Target, an acyl carrier protein from Actinomycetes: MKRDEALDVVKESLAEIVPDADFAALGPDDTFRDALELDSLDFLSFIEVLGRRTGIRIDDEDTPNRTTLSDSADFLVARTE

Starting antibody Fv: VH: QVQLQESGPGLVKPSETLSLTCTVSGFSVSDYALHWVRQAPGKGLEWLGVIFYDGGTSYNTPFTSRLTISVDTSKNQFSLKLSSVTAADTAVYYCARLDLNNLGHWGQGTLVTVSS VL: EIVLTQSPDFQSVTPKEKVTITCRASQSVGSALHWYQQKPDQSPKLLIKHASSLQSGIPSRFSGSGSGTDFTLTINSLEAEDAATYYCQQGYTQSATFGQGTKLEIK

Predicted complex (target, then binder):
Amino acid sequence: MKRDEALDVVKESLAEIVPDADFAALGPDDTFRDALELDSLDFLSFIEVLGRRTGIRIDDEDTPNRTTLSDSADFLVARTE
Amino acid sequence: QVQLQESGPGLVKPSETLSLTCTVSGFSVSDYALHWVRQAPGKGLEWLGVIFYDGGTSYNTPFTSRLTISVDTSKNQFSLKLSSVTAADTAVYYCARLDLNNLGHWGQGTLVTVSS
Amino acid sequence: EIVLTQSPDFQSVTPKEKVTITCRASQSVGSALHWYQQKPDQSPKLLIKHASSLQSGIPSRFSGSGSGTDFTLTINSLEAEDAATYYCQQGYTQSATFGQGTKLEIK
């Protein structure tokens, strides 16, 4: 339940950056930065959108190059305890 | 145990500045966003603004010229200042923490009366 | 700007009846729509988050549904303690926009 809510927030934030994203084709363990072909500006924009929607601080160490949808959801759940 | 507590003067004269503090515990003001919401007697909830962990703010349009929301990380506190108040600013003022995208934690509220 | 319109503004109800409150958003908010209960002299209390997720400690007679622009809060078999004002709130944008409220009163 809480993890599903977090996952939806991540997908909604990504959809603001890539409106045509097909999340059904993106597995939870796929690296979405590569799968959606996000450049550095796209990824920084996604992180900013995610931080503003959630109110949660996201540091550089929280944004590894191989970030998955599952990793992002787990990060949010851990911060909203 | 996340807790929020509003404090400040209960009575403010017209044309003066309303000044409130939200003291928080169970989390750091550096890690979360905080909203201010007010409720005039017998009326609905009115969103005032938000301050984010990086100090960025966003204010409801009618308040952009009068409202300042700030954070003091050394005291783990948020603050609200509303200038040039009138009787229309009489309300209960709440602070609330943003959790994902909902307001799951609220202060108890503090009544501020603006009276000449 | 996103506007949330609740319906009805007020309803007088008999205990044990089913109550339905709607919230319509002026543009899509996805599933970022939350419901709060507020009793006199109390802070708002989160009931339902993310359109349909029941907050811990909230009785199962409360439920929520909807996505996009149309959302519903349902109280199945109303109890006297449910007399309160109910608000929807969108979390899609940085603004925590609230609906105008729905006051439920017990006959």

The site combined a partly acidic helix near the target's N-terminus (E5 to E12), a helix end and loop (G51 to R57), and a patch near the C-terminus (L76, R79 and T80). Every structure and binding effect described here was predicted by computation, and none was measured. Binder residues are marked VH or VL, and numbering is sequential along each chain.

At the start, VH D31, A33 and L100 made backbone-to-backbone hydrogen bonds with target R57, G55 and T54, respectively. VH F52 and Y53 lay against the same stretch, while VL K49, H50 and S53 met the acidic helix. Each trial compared one swap with the parent sequence, meaning the best design at that point.

In trial 1, the binder carrying VH L100→F was predicted to underperform the parent sequence. This CDR-H3 leucine had rested against target L76 and T80 while its backbone bonded to T54. With phenylalanine, the complex could not be placed reliably. Both side chains are hydrophobic, so the bulk or rigidity of the ring was the likelier problem.

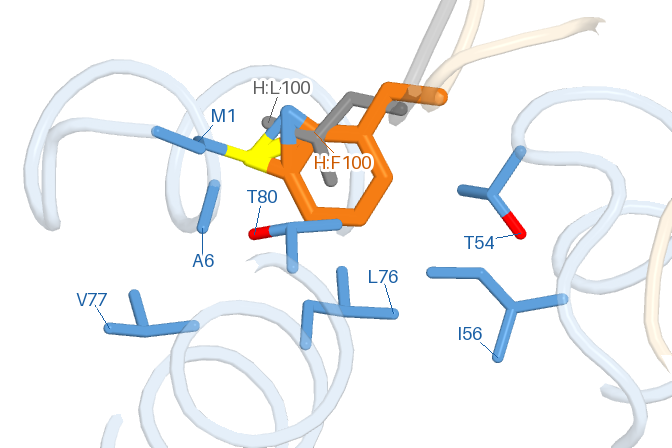
VH L100→F near target T54, L76 and T80, with the old side chain in gray, the new one in orange and target residues in blue. The close-ups each come from a single predicted structure, whose polar contacts are dashed; the text goes by what most predictions agree on, which may be fewer bonds.

With VL H50→K made in trial 2, binding was expected to be poorer. In CDR-L2, the histidine had lain against target E5 and D8 and hydrogen-bonded to D8. Lysine might seem a natural partner for two acids, but it gave no dependable structure, suggesting that ring shape and hydrogen-bond geometry mattered more here than charge.

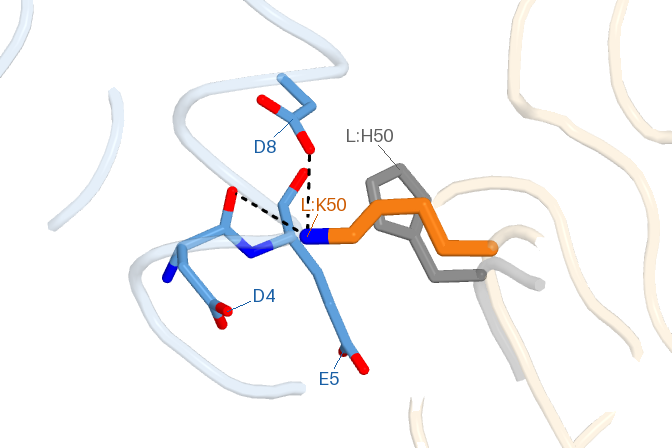
VL H50→K with target D4, E5 and D8.

In trial 3, VL K49→R rendered the binder far more potent in the prediction, and the swap was carried forward. This framework position kept its packing and salt bridge with target E5, and arginine also reached target K2. Elsewhere, VH Y32 gained contact with target I56, and VH L100 with target A6. Arginine's broad guanidinium group may have helped the Fv seat more closely in this background, though that need not hold in others.

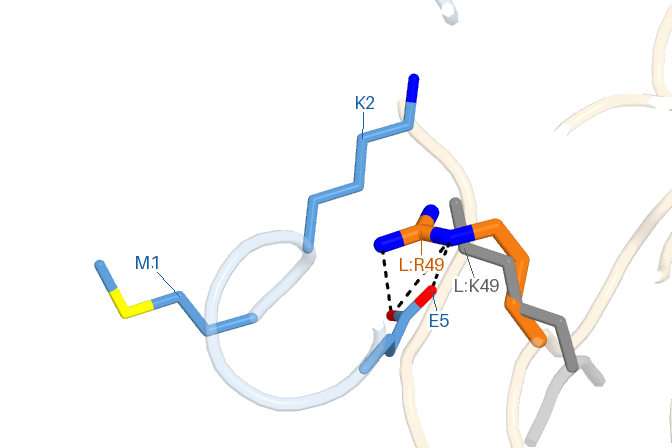
VL K49→R with target M1, K2 and E5.

VL H50→K, repeated on the new parent sequence in trial 4, appeared to impair predicted binding severely. Again the histidine that had bonded to target D8 was removed, and again no trustworthy arrangement emerged. Having arginine next door at VL 49 did not make lysine acceptable.

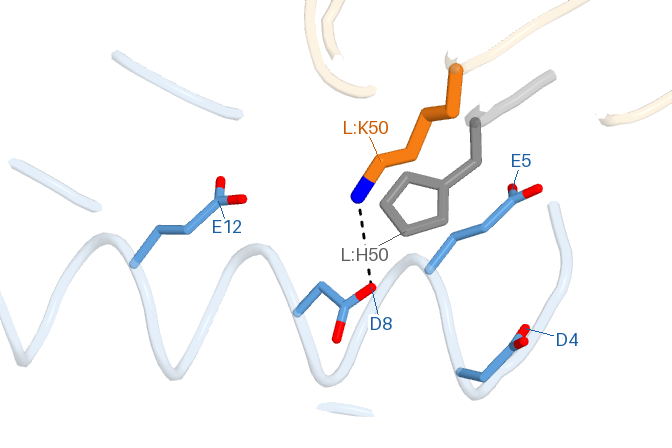
VL H50→K with target D4, E5, D8 and E12.

Trial 5, a quick pass on VH N101→T, seemed binding-neutral in the model, and the swap was not kept. Both asparagine and threonine only grazed target V9 and R53 from this CDR-H3 position. Exchanging one small polar side chain for another probably changed little where contact was so light.

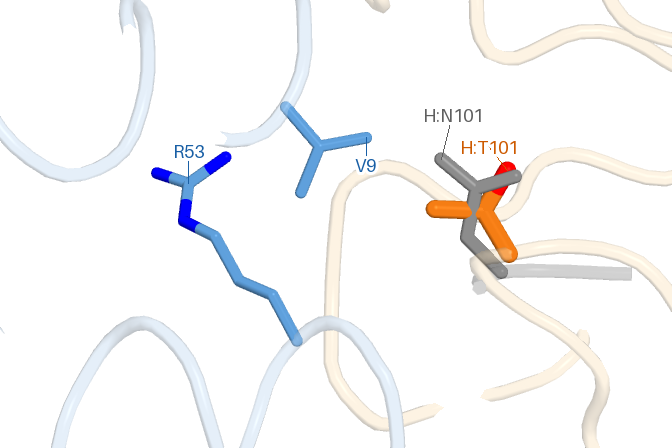
VH N101→T with target V9 and R53.

The computed consequence of VH D99→T in trial 6 was greatly weakened binding. The CDR-H3 aspartate had only brushed target T54 and T80, whereas threonine pressed against T54 and G55, and the binder shifted. VH L98 lost target T54, and VH L100 lost target A6 and T80. New contacts from VH L100 and N101 to target M1, and from VH N101 to target T80, evidently did not compensate for disturbing the loop's fit.

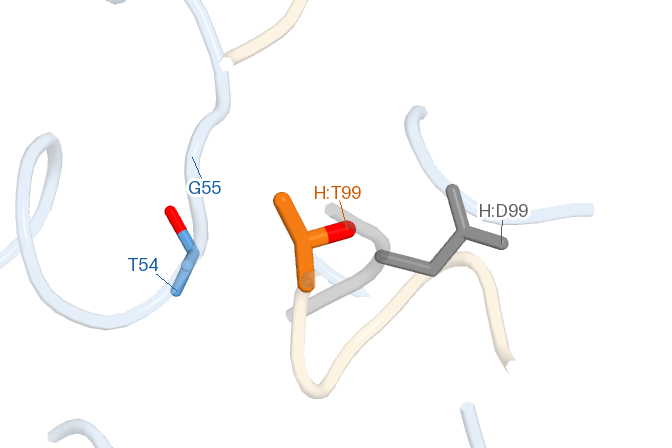
VH D99→T with target T54 and G55, the old binder laid onto the new pose.

In trial 7, the Fv with VH L100→I fell behind the parent sequence in predicted binding. Isoleucine kept the backbone bond to target T54 and the packing with A6, L76 and T80, but touched V9 in place of E5. VL Q94 also lost contact with target R52. Isoleucine matches leucine in size but branches closer to the backbone, so this spot seemed sensitive to shape.

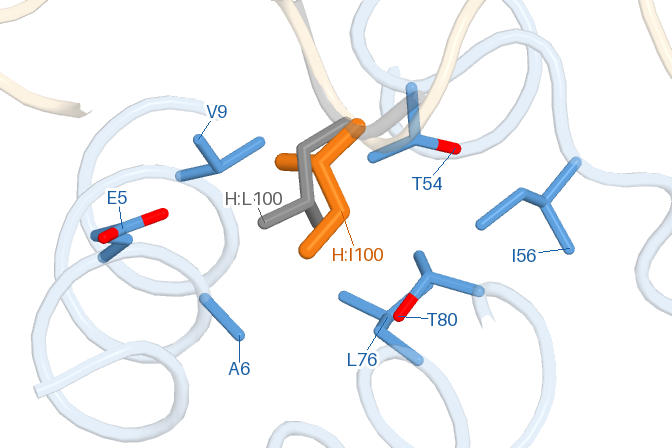
VH L100→I with target E5, A6, V9, L76 and T80.

Once VH L100→N was made in trial 8, binding was expected to be far poorer. Leucine had been nestled among target E5, A6, L76 and T80, and the asparagine variant could not be positioned with any certainty. An amide is costly to bury without hydrogen-bond partners, which may explain why similar size was not enough.

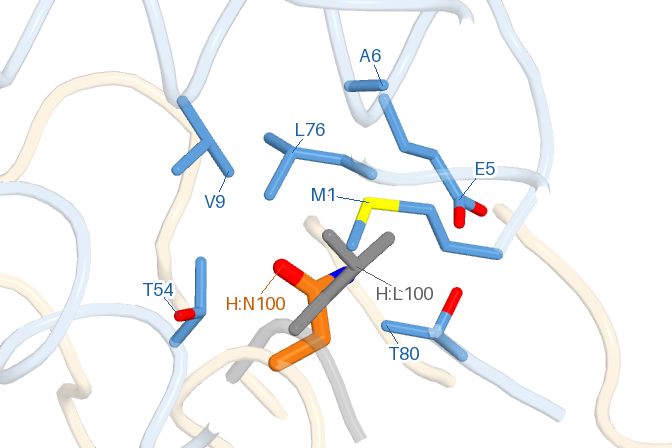
VH L100→N with target E5, A6, L76 and T80.

In trial 9, VH Y53→W made the binder more potent as modelled, and it joined VL R49 in the parent sequence. Tryptophan at this CDR-H2 position covered the same target residues as tyrosine: G51, G55, I56 and R57. Glycines leave the backbone exposed, and the larger flat ring plausibly covered that surface more fully.

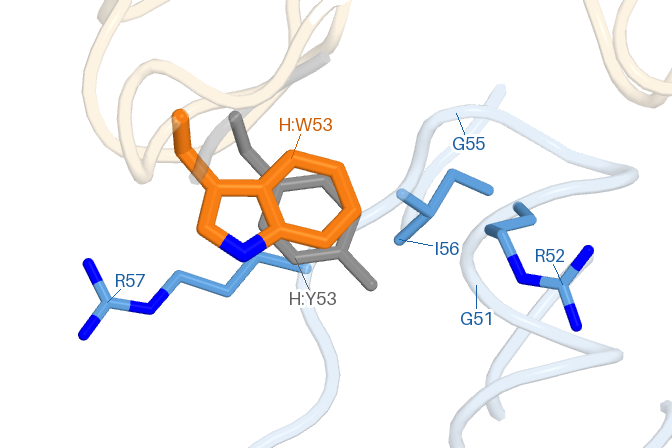
VH Y53→W with target G51, G55, I56 and R57.

VH D31→I, in trial 10, appeared to have no real effect on predicted binding and was not adopted. This CDR-H1 residue held target R57 through a backbone-to-backbone hydrogen bond, which isoleucine retained. That reliance on the main chain probably explains why an acid could give way to a hydrophobic residue.

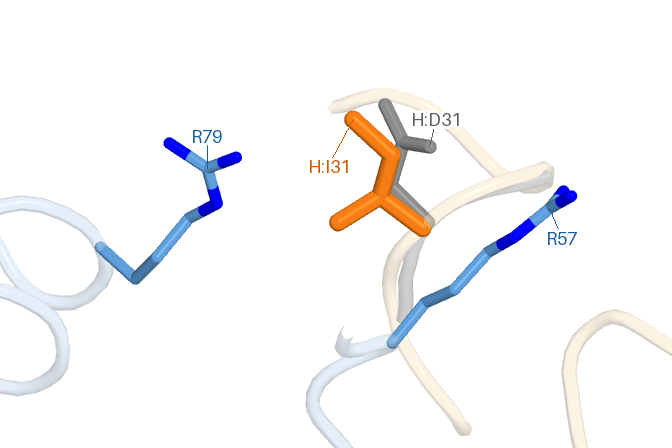
VH D31→I with target R57 and R79.

Trial 11 looked at VH L100→A, which seemed to hurt computed binding badly. In the current parent sequence, leucine contacted target E5, A6, V9 and L76. Alanine made only a backbone bond to target T54, and the binder moved. VH Y32 lost its packing and hydrogen bond with target R79, and VL H50 lost its bond to target D8. The leucine side chain thus appeared to steady both chains on the site.

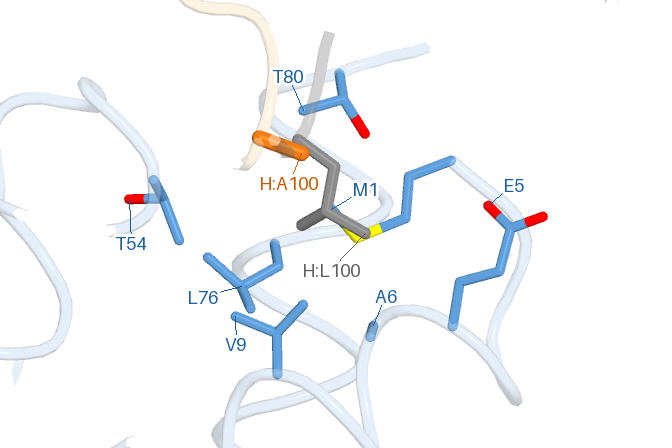
VH L100→A with target E5, A6, V9, T54 and L76.

The predicted consequence of VH L100→D in trial 12 was much weaker binding. No reliable complex was obtained, so the new contacts were unknown. Aspartate would have brought a negative charge to where leucine met nonpolar target A6, V9 and L76, close to the acidic E5, and both features were probably unfavorable.

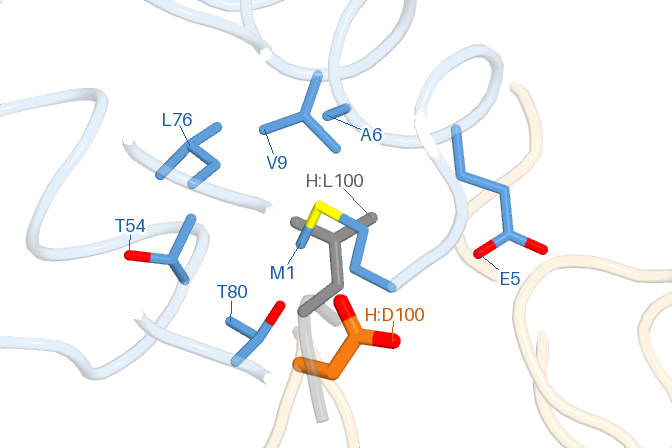
VH L100→D with target E5, A6, V9 and L76.

In trial 13, the binder carrying VH D99→T, now alongside VH W53, was predicted to underperform the parent sequence. Threonine turned a marginal touch on target T80 into packing, but VH Y32 lost its packing with target R79. In both trials of this swap, local contact grew while contact elsewhere was lost. The aspartate may have helped to shape CDR-H3, although the contacts did not establish this.

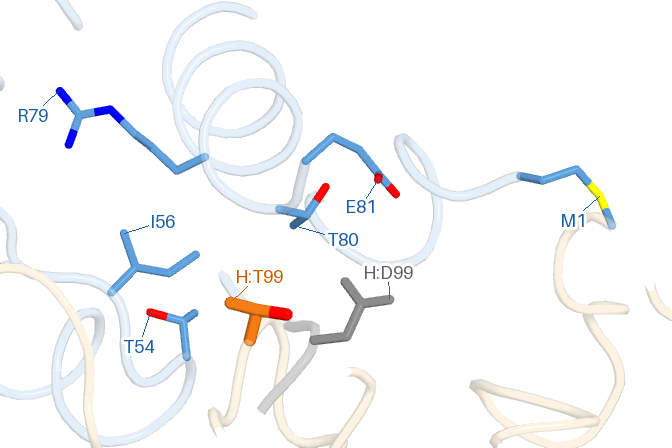
VH D99→T with target T54, R79 and T80.

With VH S30→Q made in trial 14, binding was expected to be comparable, and the parent sequence stood. Serine and glutamine each gave a backbone hydrogen bond with target R57. As at neighboring VH 31, the side chain at this CDR-H1 position seemed to matter little.

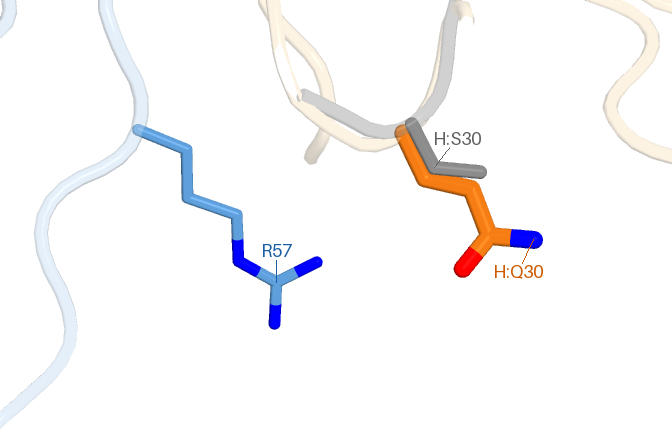
VH S30→Q with target R57.

In trial 15, VL S31→D rendered the binder far less potent in the prediction. The CDR-L1 serine had made only slight contact with target E12, but aspartate placed a negative charge near both D8 and E12. Repulsion was the likely cause, showing how a position that contributes little contact can still restrict the choice of residue.

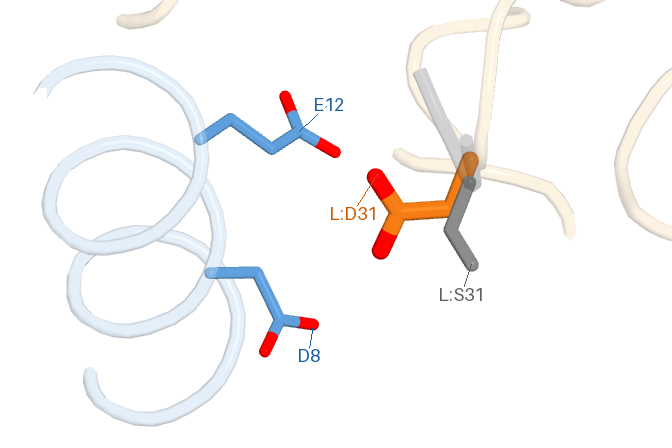
VL S31→D with target D8 and E12.

VL R49→K, in trial 16, appeared to leave modelled binding about the same, so arginine stayed. Both residues lay against target E5 and formed a salt bridge with it. This contrasted with the large gain from the opposite swap in trial 3. With VH W53 present, arginine no longer reached target K2, so its advantage may have depended on the background, but the contacts did not fully explain the difference.

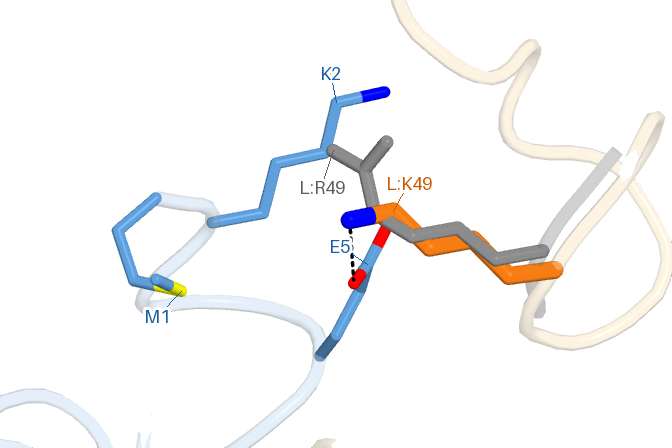
VL R49→K with target M1, K2 and E5.

Trial 17, a pass on VH F52→I, seemed to hurt predicted binding greatly. The CDR-H2 phenylalanine had leaned on target R52, whereas isoleucine found no lasting contact. VH Y32 also lost its packing with target R79, and VH L100 with target E5 and A6. An aromatic face suits an arginine side chain, and the shorter isoleucine probably could not supply that support.

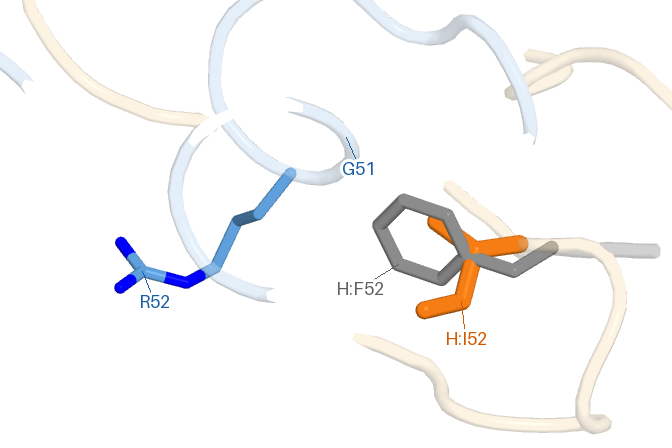
VH F52→I with target G51 and R52.

The computed consequence of VH W53→Q in trial 18 was sharply weakened binding. Tryptophan had spanned target G51, G55, I56 and R57, and with glutamine the binding arrangement was uncertain. Together with the earlier step up from tyrosine, this suggested that the surface rewarded a broad ring over a flexible polar chain.

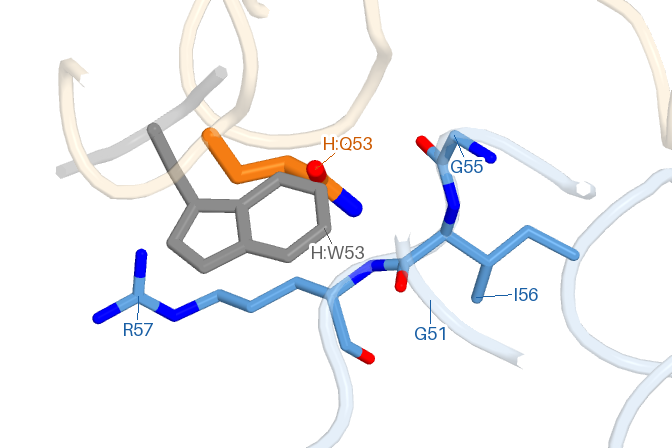
VH W53→Q with target G51, G55, I56 and R57.

The best design overall carried VL K49→R + VH Y53→W. It was predicted to bind far better than the start, and its interface was modelled with confidence.

Final sequence: VH: QVQLQESGPGLVKPSETLSLTCTVSGFSVSDYALHWVRQAPGKGLEWLGVIFWDGGTSYNTPFTSRLTISVDTSKNQFSLKLSSVTAADTAVYYCARLDLNNLGHWGQGTLVTVSS VL: EIVLTQSPDFQSVTPKEKVTITCRASQSVGSALHWYQQKPDQSPKLLIRHASSLQSGIPSRFSGSGSGTDFTLTINSLEAEDAATYYCQQGYTQSATFGQGTKLEIK

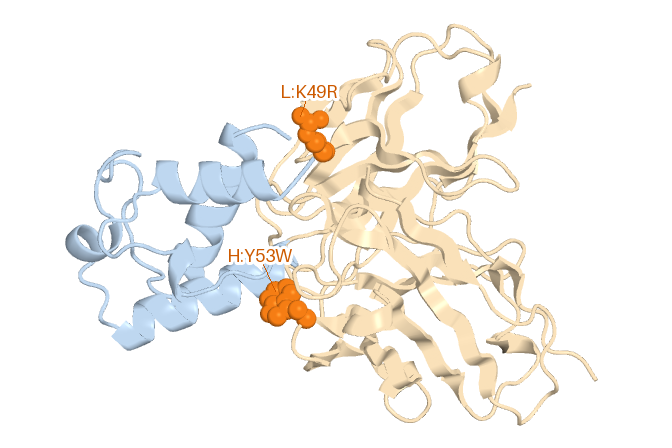
The whole final complex, with the target in pale blue, the binder in pale orange and the side chains from VL K49→R + VH Y53→W as orange spheres.

For this target, the predictions favored three hydrophobic anchors. At VH 100 they preferred leucine, set against target E5, A6, V9 and L76, over every larger, smaller, differently branched or polar replacement tried. At VH 53 they preferred a broad aromatic ring, best of all tryptophan, over target G51 and G55 to R57. At VH 52 they preferred phenylalanine against target R52. Backbone hydrogen bonds from CDR-H1 to target G55 and R57 supported these anchors, and the swaps tried at VH 30, 31 and 101 were tolerated.

Along the acidic helix, the predictions favored a positive residue at VL 49 to pair with target E5, with arginine matching or beating lysine depending on the background, and histidine at VL 50 to bond with target D8. They argued against lysine at VL 50, against a negative charge at VL 31 near target D8 and E12, and against threonine at VH 99, where extra local packing came with losses elsewhere in the interface.